The site on this Macro domain-containing protein from Enterobacterales poses a problem of shape and polarity. It is built mostly from loops that display tryptophan, phenylalanine and aliphatic side chains, interspersed with backbone polar groups and an arginine. A helical binder has to cover the greasy surface while leaving the polar groups with partners or with access to water. All structures and outcomes here are computational predictions, and none has been checked by experiment.

Target sequence: MNIVSGDLLSQDTTCIVNPWNMNFIPHWLLLPGGVSGQLKKKAGPAPFREVTHHGLLWPGRAVLTGGGLLNKPIIHVAGLNALWRSSLVIVSRCTIAALNLAEQEGFASVALPLIGAGTGGLTPAKSLSAMKSAVGMSQYRGEVRIVLWSESKEVCLCQQ

Starting binder, 63 residues: SLEAELERMIADYPRDPEAFKRKHRKRVERLYRRAEKLDPAKQSMEELRNINATFVLKYLLQQ

Predicted starting complex, target first:
Amino acid sequence: MNIVSGDLLSQDTTCIVNPWNMNFIPHWLLLPGGVSGQLKKKAGPAPFREVTHHGLLWPGRAVLTGGGLLNKPIIHVAGLNALWRSSLVIVSRCTIAALNLAEQEGFASVALPLIGAGTGGLTPAKSLSAMKSAVGMSQYRGEVRIVLWSESKEVCLCQQ
Amino acid sequence: SLEAELERMIADYPRDPEAFKRKHRKRVERLYRRAEKLDPAKQSMEELRNINATFVLKYLLQQ
């Protein structure tokens, strides 16, 4: 498992994890700099149309889609409930679900953002701690890369 | 609180969807009628959370 600072969407991993949710008001319209909003700009609408065909995605679940213009597969995780809240349990389940899909598909590497942080109410440190624990429980054999944005550098430095 | 009520109602659905519909239809429909009239641009983040949860509940009634 590797923890890096950078842009999730620019990682050279086989696939990327998108933080999704139980959403009927598009959260990225309120926070246009969010991962899903940036991902929609780069990948186009096709992966998100695939997600909606799965119906309501309950917290802790994951679905795989193509990448549209991004040209790499995307695993979408429901990291927030219908009230846009997260929890350590939701984060753990999302991480495990994403890695199980990545193992099932034979992906050599996976890049994940911090799940449930920000609007979800978890600090970056709590999200990262839950994700690290979940990675330790996972049977995924490929490279796991957790990508921290610049505002999360404090958490990265605390690891040392 | 309204958030706690919405959360409890959503949690009831996977346990027994038909009981959920019988128990919550009138309350959800009343909440939905209020929510659909609101201008999203004029609501606080807390109000938007409650509106989103209400829209989820309305969707669940229709399943």

The binder meets the site with two helices. Helix 1 lays Glu3 and Glu7 against the target's Leu83, and Ile10, Tyr13 and Pro14 against its Trp58. Helix 3 runs along the site from the target's Trp84 to its Phe24, Leu56 and Trp58, with the binder's Arg49 and Asn52 hydrogen-bonding to the target backbone. Each variant is made from the baseline, meaning the best design so far, and is compared with it.

With E3K+V56L, predicted binding to the target drops sharply. In helix 1, Glu3 rests on the target's Leu83 and forms a salt bridge with its Arg85, whereas lysine only grazes them and brings a like charge. In helix 3, leucine at 56 keeps the target's Met22 and Ala82 but trades the target's Leu56 for Phe24, and the binder's Tyr59 also loses that leucine. The charge reversal is a plausible cause, but the two replacements cannot be separated here.

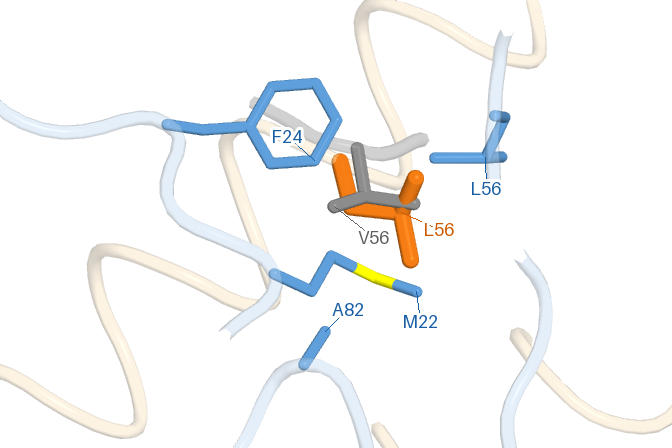
V56L beside the target's Met22, Phe24, Leu56 and Ala82, with the old side chain in gray, the new one in orange and target residues in blue. Dashes in these pictures mark polar contacts in a single prediction; a bond that most other predictions lack is treated as absent in the text.

Under Y59I, modelled binding is worse. Tyr59, late in helix 3, lies against the target's Phe24 and Leu56, and isoleucine touches the same residues. The contacts alone do not explain the loss, though a flat ring may cover this patch better than a short, branched chain.

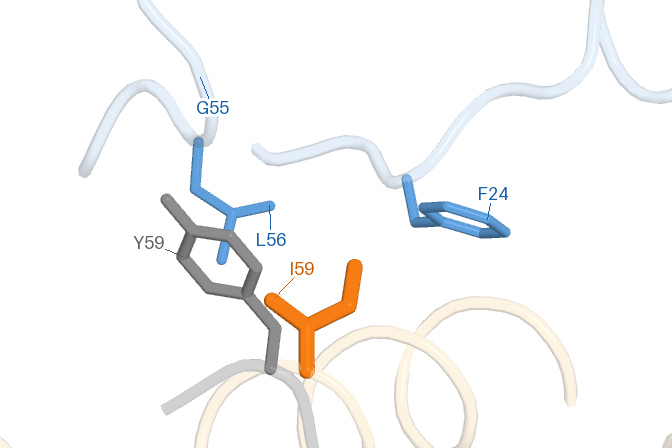
Y59I with the target's Phe24, Gly55 and Leu56.

The P14D+A53D variant is predicted to bind far less tightly than the baseline, and it has no reliable placement on the target. In the baseline, Pro14 of helix 1 sits against the target's Trp58, and Ala53 of helix 3 against its Ala82 and Leu83. Both replacements put a carboxylate beside nonpolar surface, where shedding water is costly, so either could be responsible.

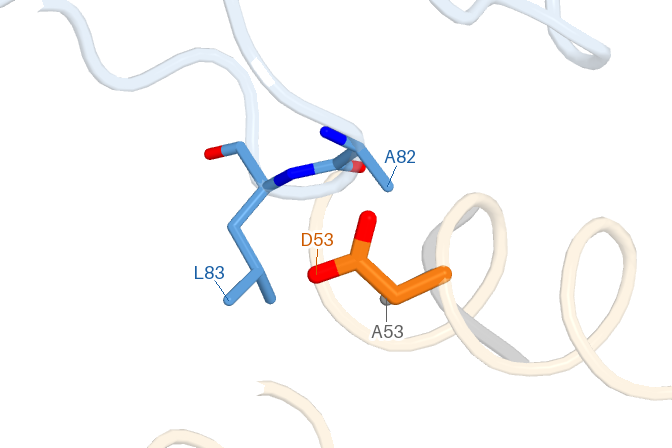
A53D near the target's Ala82 and Leu83, with the variant laid onto the earlier design's pose.

In terms of predicted binding, A53V is a large step backward. Again no dependable complex emerges. Valine is nonpolar like alanine, so charge cannot be the issue this time. The likely reading is that helix 3 passes so close to the target's Ala82 and Leu83 that there is room for little more than a methyl group, which would also disfavor aspartate.

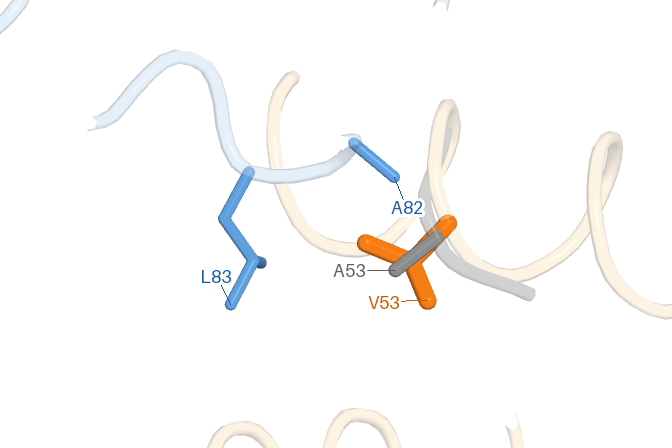
A53V with the target's Ala82 and Leu83.

The affinity of L48F+V56S is estimated to be much lower than that of the baseline, and the binding mode is left uncertain. Leu48 in helix 3 normally lies against the target's Leu30 and Trp84, while Val56 meets its Met22, Leu56 and Ala82. Phenylalanine may crowd the first spot, and serine offers a small, polar group to the greasy second one. Their separate effects are unknown.

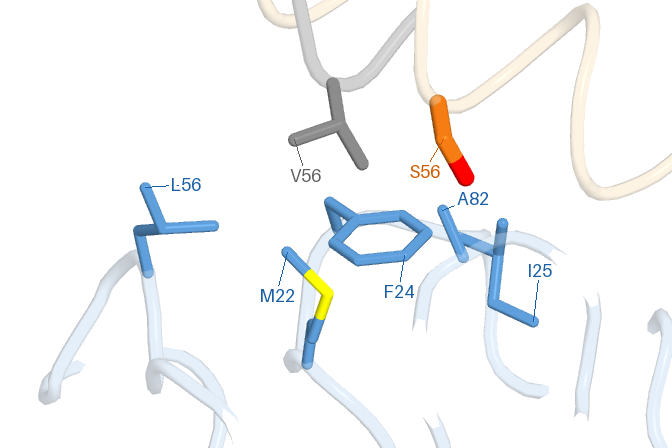
V56S among the target's Met22, Phe24, Ile25, Leu56 and Ala82.

For L48N, the computed outcome is essentially no change in target engagement. Asparagine, close to leucine in size, still lies against the target's Leu30 and Trp84. Elsewhere, the binder's Pro40 picks up the target's Ile25, and Met45 picks up its Leu31. Position 48 apparently need not be hydrophobic, although those new contacts may offset a small loss. With no gain, the baseline keeps leucine.

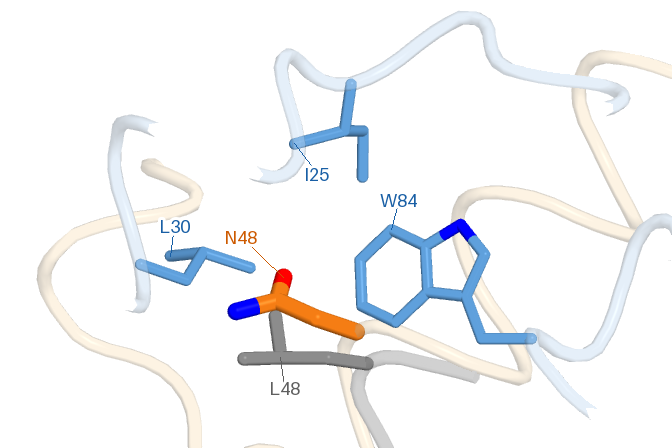
L48N with the target's Ile25, Leu30 and Trp84.

With L48W+R49M, binding falls steeply in the model, and no convincing pose is found. The baseline's Arg49 hydrogen-bonds to the backbone of the target's Leu83 and Trp84 and lies against both, as well as against Arg85. Methionine cannot make those side-chain hydrogen bonds, and tryptophan adds considerable bulk next door at 48. Either change might dislodge this end of helix 3.

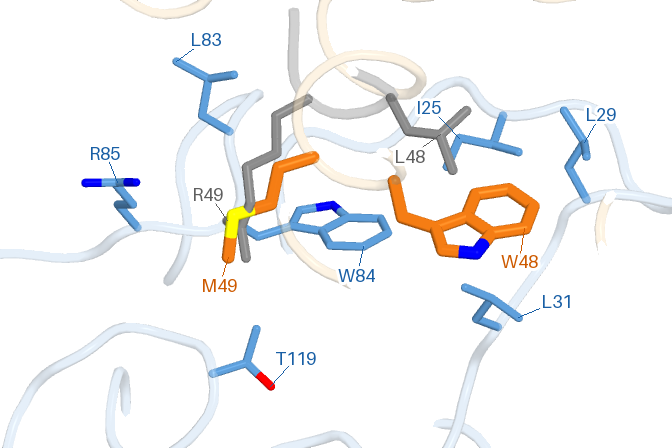
L48W+R49M with the target's Ile25, Leu29, Leu31, Leu83, Trp84, Arg85 and Thr119.

Under E7D+L48P, predicted binding is far worse, with no well-defined complex to inspect. Aspartate keeps the charge of Glu7 but shortens the chain that reaches the target's Leu83. Proline replaces the leucine facing the target's Leu30 and Trp84, and it lacks the backbone NH that a helix uses for hydrogen bonding. Distortion of helix 3 is a reasonable suspicion, though this pair cannot establish it.

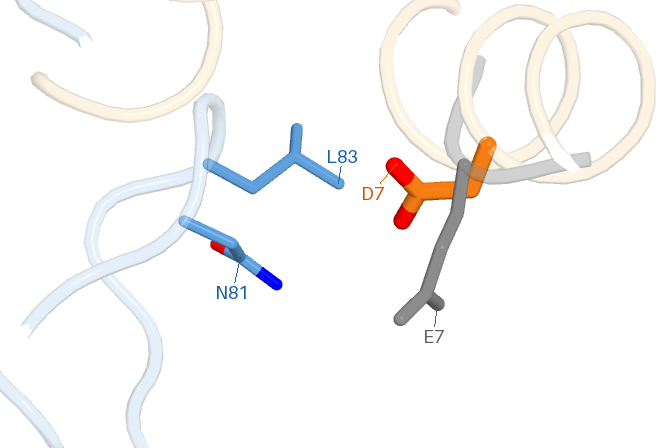
E7D near the target's Asn81 and Leu83, with the variant laid onto the earlier design's pose.

The M45K variant is expected to bind less tightly than the baseline. Met45, early in helix 3, rests on the target's Trp84. Lysine gives up that contact and merely brushes the target's Thr119. The indole ring seems better served by a flexible nonpolar chain than by one whose charged tip prefers water.

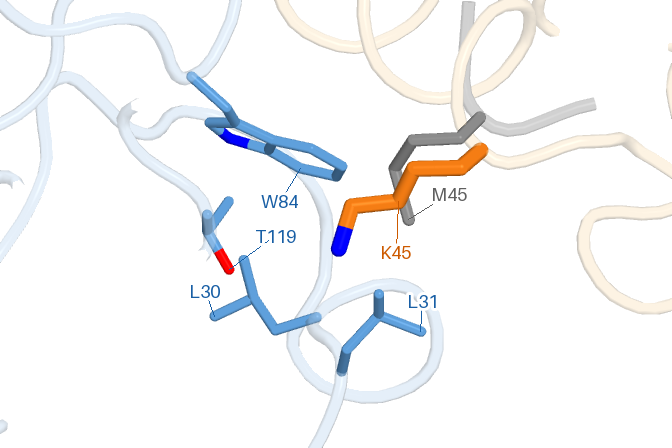
M45K with the target's Leu30, Leu31, Trp84 and Thr119.

For modelled binding, Y59R is a step backward. Arginine still reaches the target's Phe24 and Leu56, so once more the list of partners gives no explanation. Since neither a branched hydrocarbon nor a long cation matches tyrosine, its aromatic ring is probably what suits this patch.

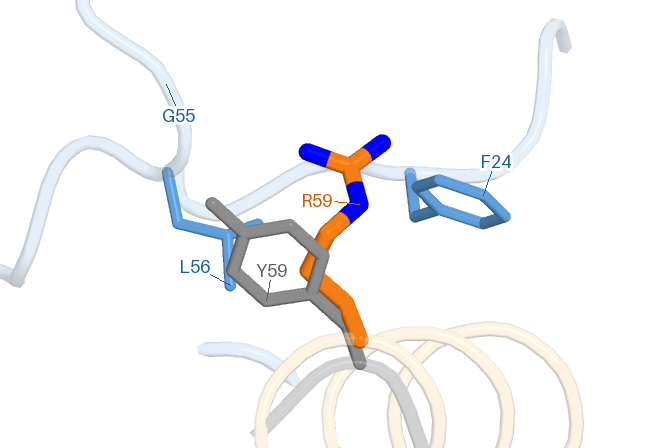
Y59R with the target's Phe24, Gly55 and Leu56.

The affinity of V56F is estimated to be higher than that of the baseline. Phenylalanine retains valine's contacts with the target's Met22, Leu56 and Ala82 and extends to Phe24 and Trp58. The ring appears to fill a hydrophobic hollow that valine only partly occupies, reaching its aromatic walls. Nearby, the binder's Phe55 gains the target's Pro26, while Arg49 no longer lies against the target's Trp84. This variant becomes the baseline.

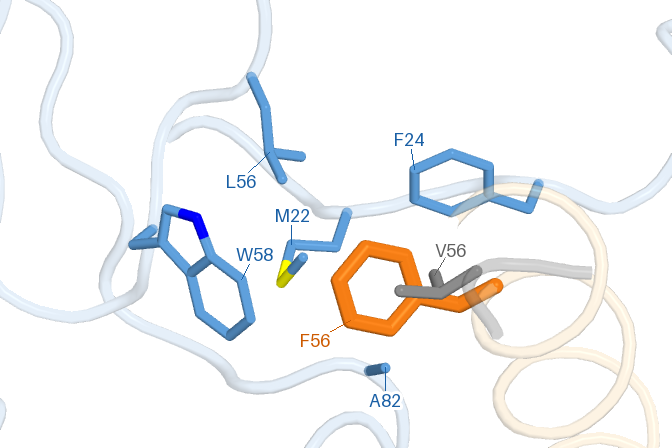
V56F among the target's Met22, Phe24, Leu56, Trp58 and Ala82.

The predicted outcome of P14R+F56K is a heavy loss of engagement, and the binder cannot be placed with any assurance. Arginine replaces the proline beside the target's Trp58, and lysine replaces the ring in the hydrophobic hollow. Burying a charge among the target's Met22, Phe24 and Leu56 should be costly, but a contribution from position 14 cannot be excluded.

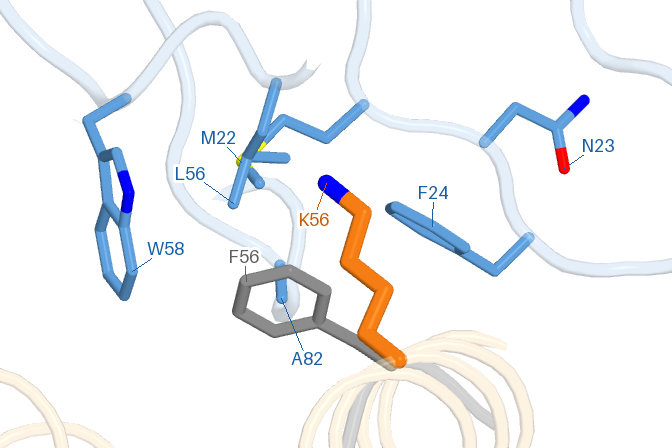
F56K near the target's Met22, Asn23, Phe24, Leu56, Trp58 and Ala82, with the variant laid onto the earlier design's pose.

With F56I, modelled binding drops a long way. Isoleucine keeps the target's Met22, Phe24 and Ala82 but falls short of its Leu56 and Trp58. The binder's Phe55 gains the target's Trp28, yet Ile51 loses the target's Ile25. Two polar links present in the current baseline also go: the salt bridge from the binder's Glu46 to the target's Arg85, and the hydrogen bond from Arg49 to the backbone of the target's Thr119. This suggests that the shape at 56 affects how all of helix 3 is seated.

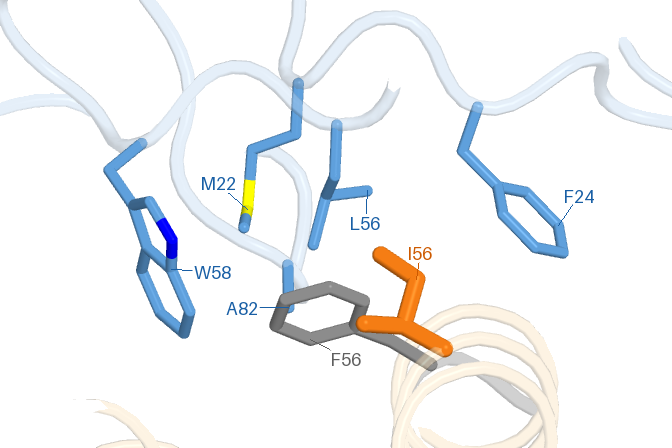
F56I among the target's Met22, Phe24, Leu56, Trp58 and Ala82.

Under F56W, computed binding is worse. Tryptophan keeps the target's Phe24, Leu56, Trp58 and Ala82 and reaches its Pro59, but loses Met22. The binder's Arg49 settles back against the target's Trp84, while the same Glu46 and Arg49 polar links break, as does the hydrogen bond from Asn52 to the backbone of the target's Met22. The larger ring probably overfills the hollow and nudges the helix out of position.

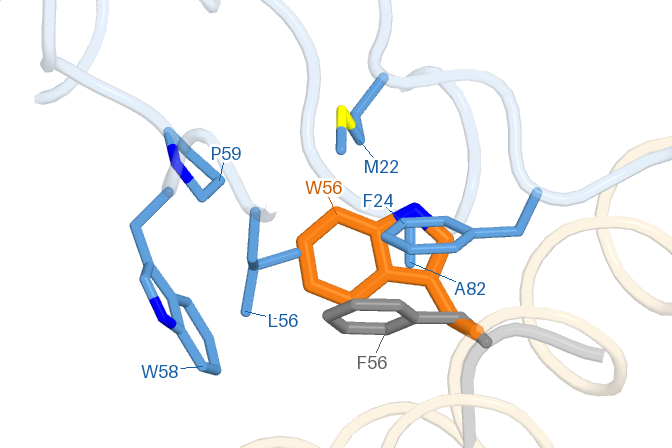
F56W among the target's Met22, Phe24, Leu56, Trp58, Pro59 and Ala82.

The E3I variant is predicted to bind much less tightly than the baseline. Isoleucine hardly reaches the target's Leu83 and cannot pair with its Arg85, and the binder's Glu46 loses its own salt bridge to that arginine. Glutamate seems to supply both the length and the charge this spot needs. The result fits the earlier loss with lysine and shows that a change at position 3 can do harm on its own.

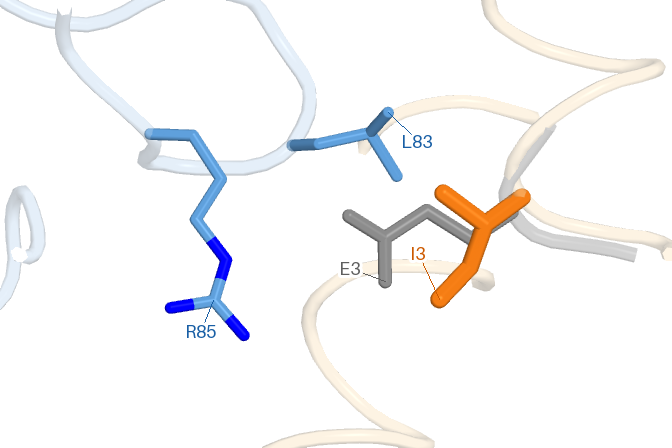
E3I with the target's Leu83 and Arg85.

In terms of expected binding, R49H is a major setback, and no trustworthy pose results. In this baseline, Arg49 hydrogen-bonds to the backbone of the target's Leu83, Trp84 and Thr119. Histidine is polar but shorter, and probably cannot span those groups. Here and in the variant carrying methionine, removing arginine accompanies a large loss, so its hydrogen bonds appear to outweigh any repulsion from the target's nearby Arg85.

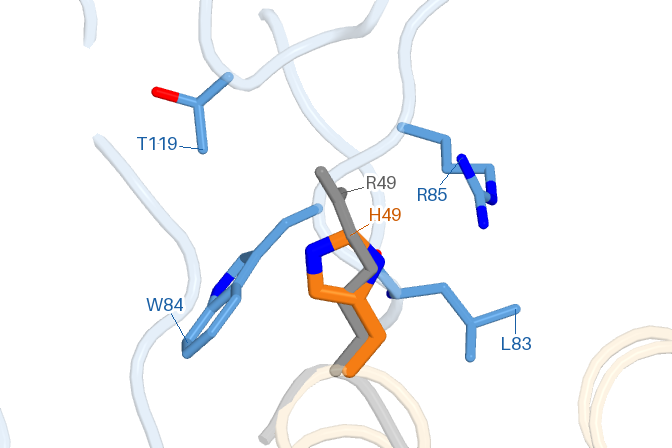
R49H with the target's Leu83, Trp84, Arg85 and Thr119.

The affinity of Y13N is estimated to be close to that of the baseline. Tyr13 in helix 1 leans on the target's Trp58, which asparagine scarcely reaches. That contact seems dispensable, perhaps because the binder's Ile10, Pro14, Phe56 and Leu60 also surround the tryptophan. The baseline keeps tyrosine.

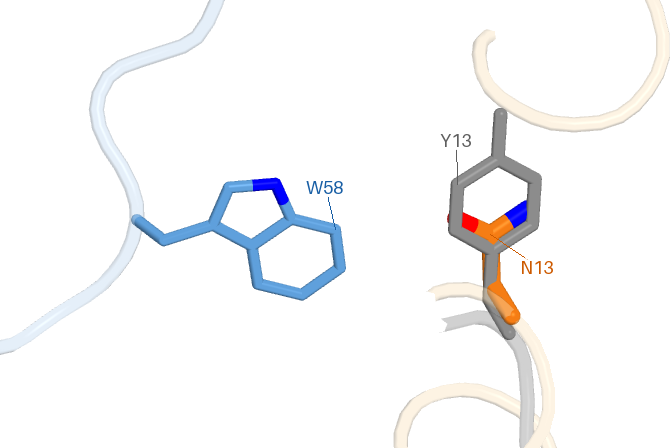
Y13N with the target's Trp58.

The outcome of A53V, now combined with the baseline's Phe56, is a large loss in predicted engagement. As before, the complex has no reliable geometry. The better-filled hollow at 56 does not rescue it, which supports the inference that space beside the target's Ala82 and Leu83 is tight.

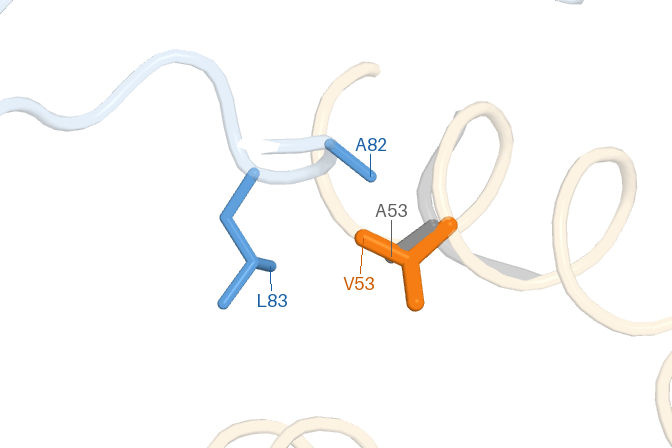
A53V with the target's Ala82 and Leu83.

With P14Q+N50R, binding to the target rises in the model. Glutamine lies against the target's Trp58 just as proline does, and arginine at 50 in helix 3 only skims the target's Leu83, as asparagine does. The contacts therefore leave the gain unexplained. Both new residues are generally more comfortable in helices than those they replace, which may help, but neither can be credited alone. Both are carried forward.

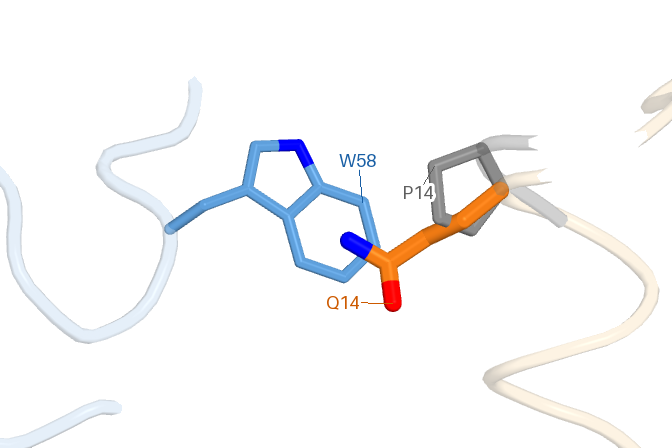
P14Q with the target's Trp58.

The best design overall carries P14Q+N50R+V56F. It is predicted to bind far better than the starting design, and its interface is modelled with confidence.

Final binder: SLEAELERMIADYQRDPEAFKRKHRKRVERLYRRAEKLDPAKQSMEELRRINATFFLKYLLQQ

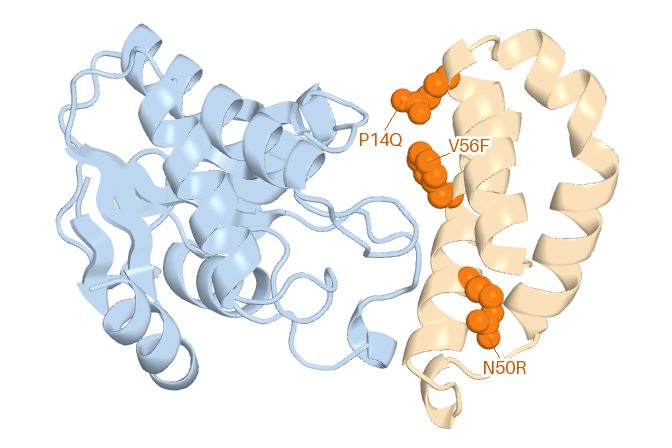
The whole final complex, with the target in pale blue, the binder in pale orange and the side chains that differ from the start as orange spheres.

The predictions favor a binder whose helix 3 fits closely along the target's loops. Position 56 does best with phenylalanine, in the hollow formed by the target's Met22, Phe24, Leu56, Trp58 and Ala82; valine, isoleucine and tryptophan all fare less well. Position 53 favors alanine, whose backbone hydrogen-bonds to the target's Ala82 in the final complex. Tyrosine is preferred at 59, over the target's Phe24 and Leu56, and methionine at 45, on its Trp84.

On the polar side, the models favor arginine at 49 for the target's backbone and glutamate at 3 for its Arg85. The binder's Asn52 and Glu46 add backbone hydrogen bonds and a salt bridge, though neither is varied here. Positions 13 and 48 each tolerate asparagine, and Gln14 with Arg50 is favored as a pair. The changes to avoid are added bulk at 53, a shorter side chain at 49 and loss of the acid at 3. Charged or small polar residues at 56, and large rings or proline at 48, also look risky, although they appear only alongside other replacements.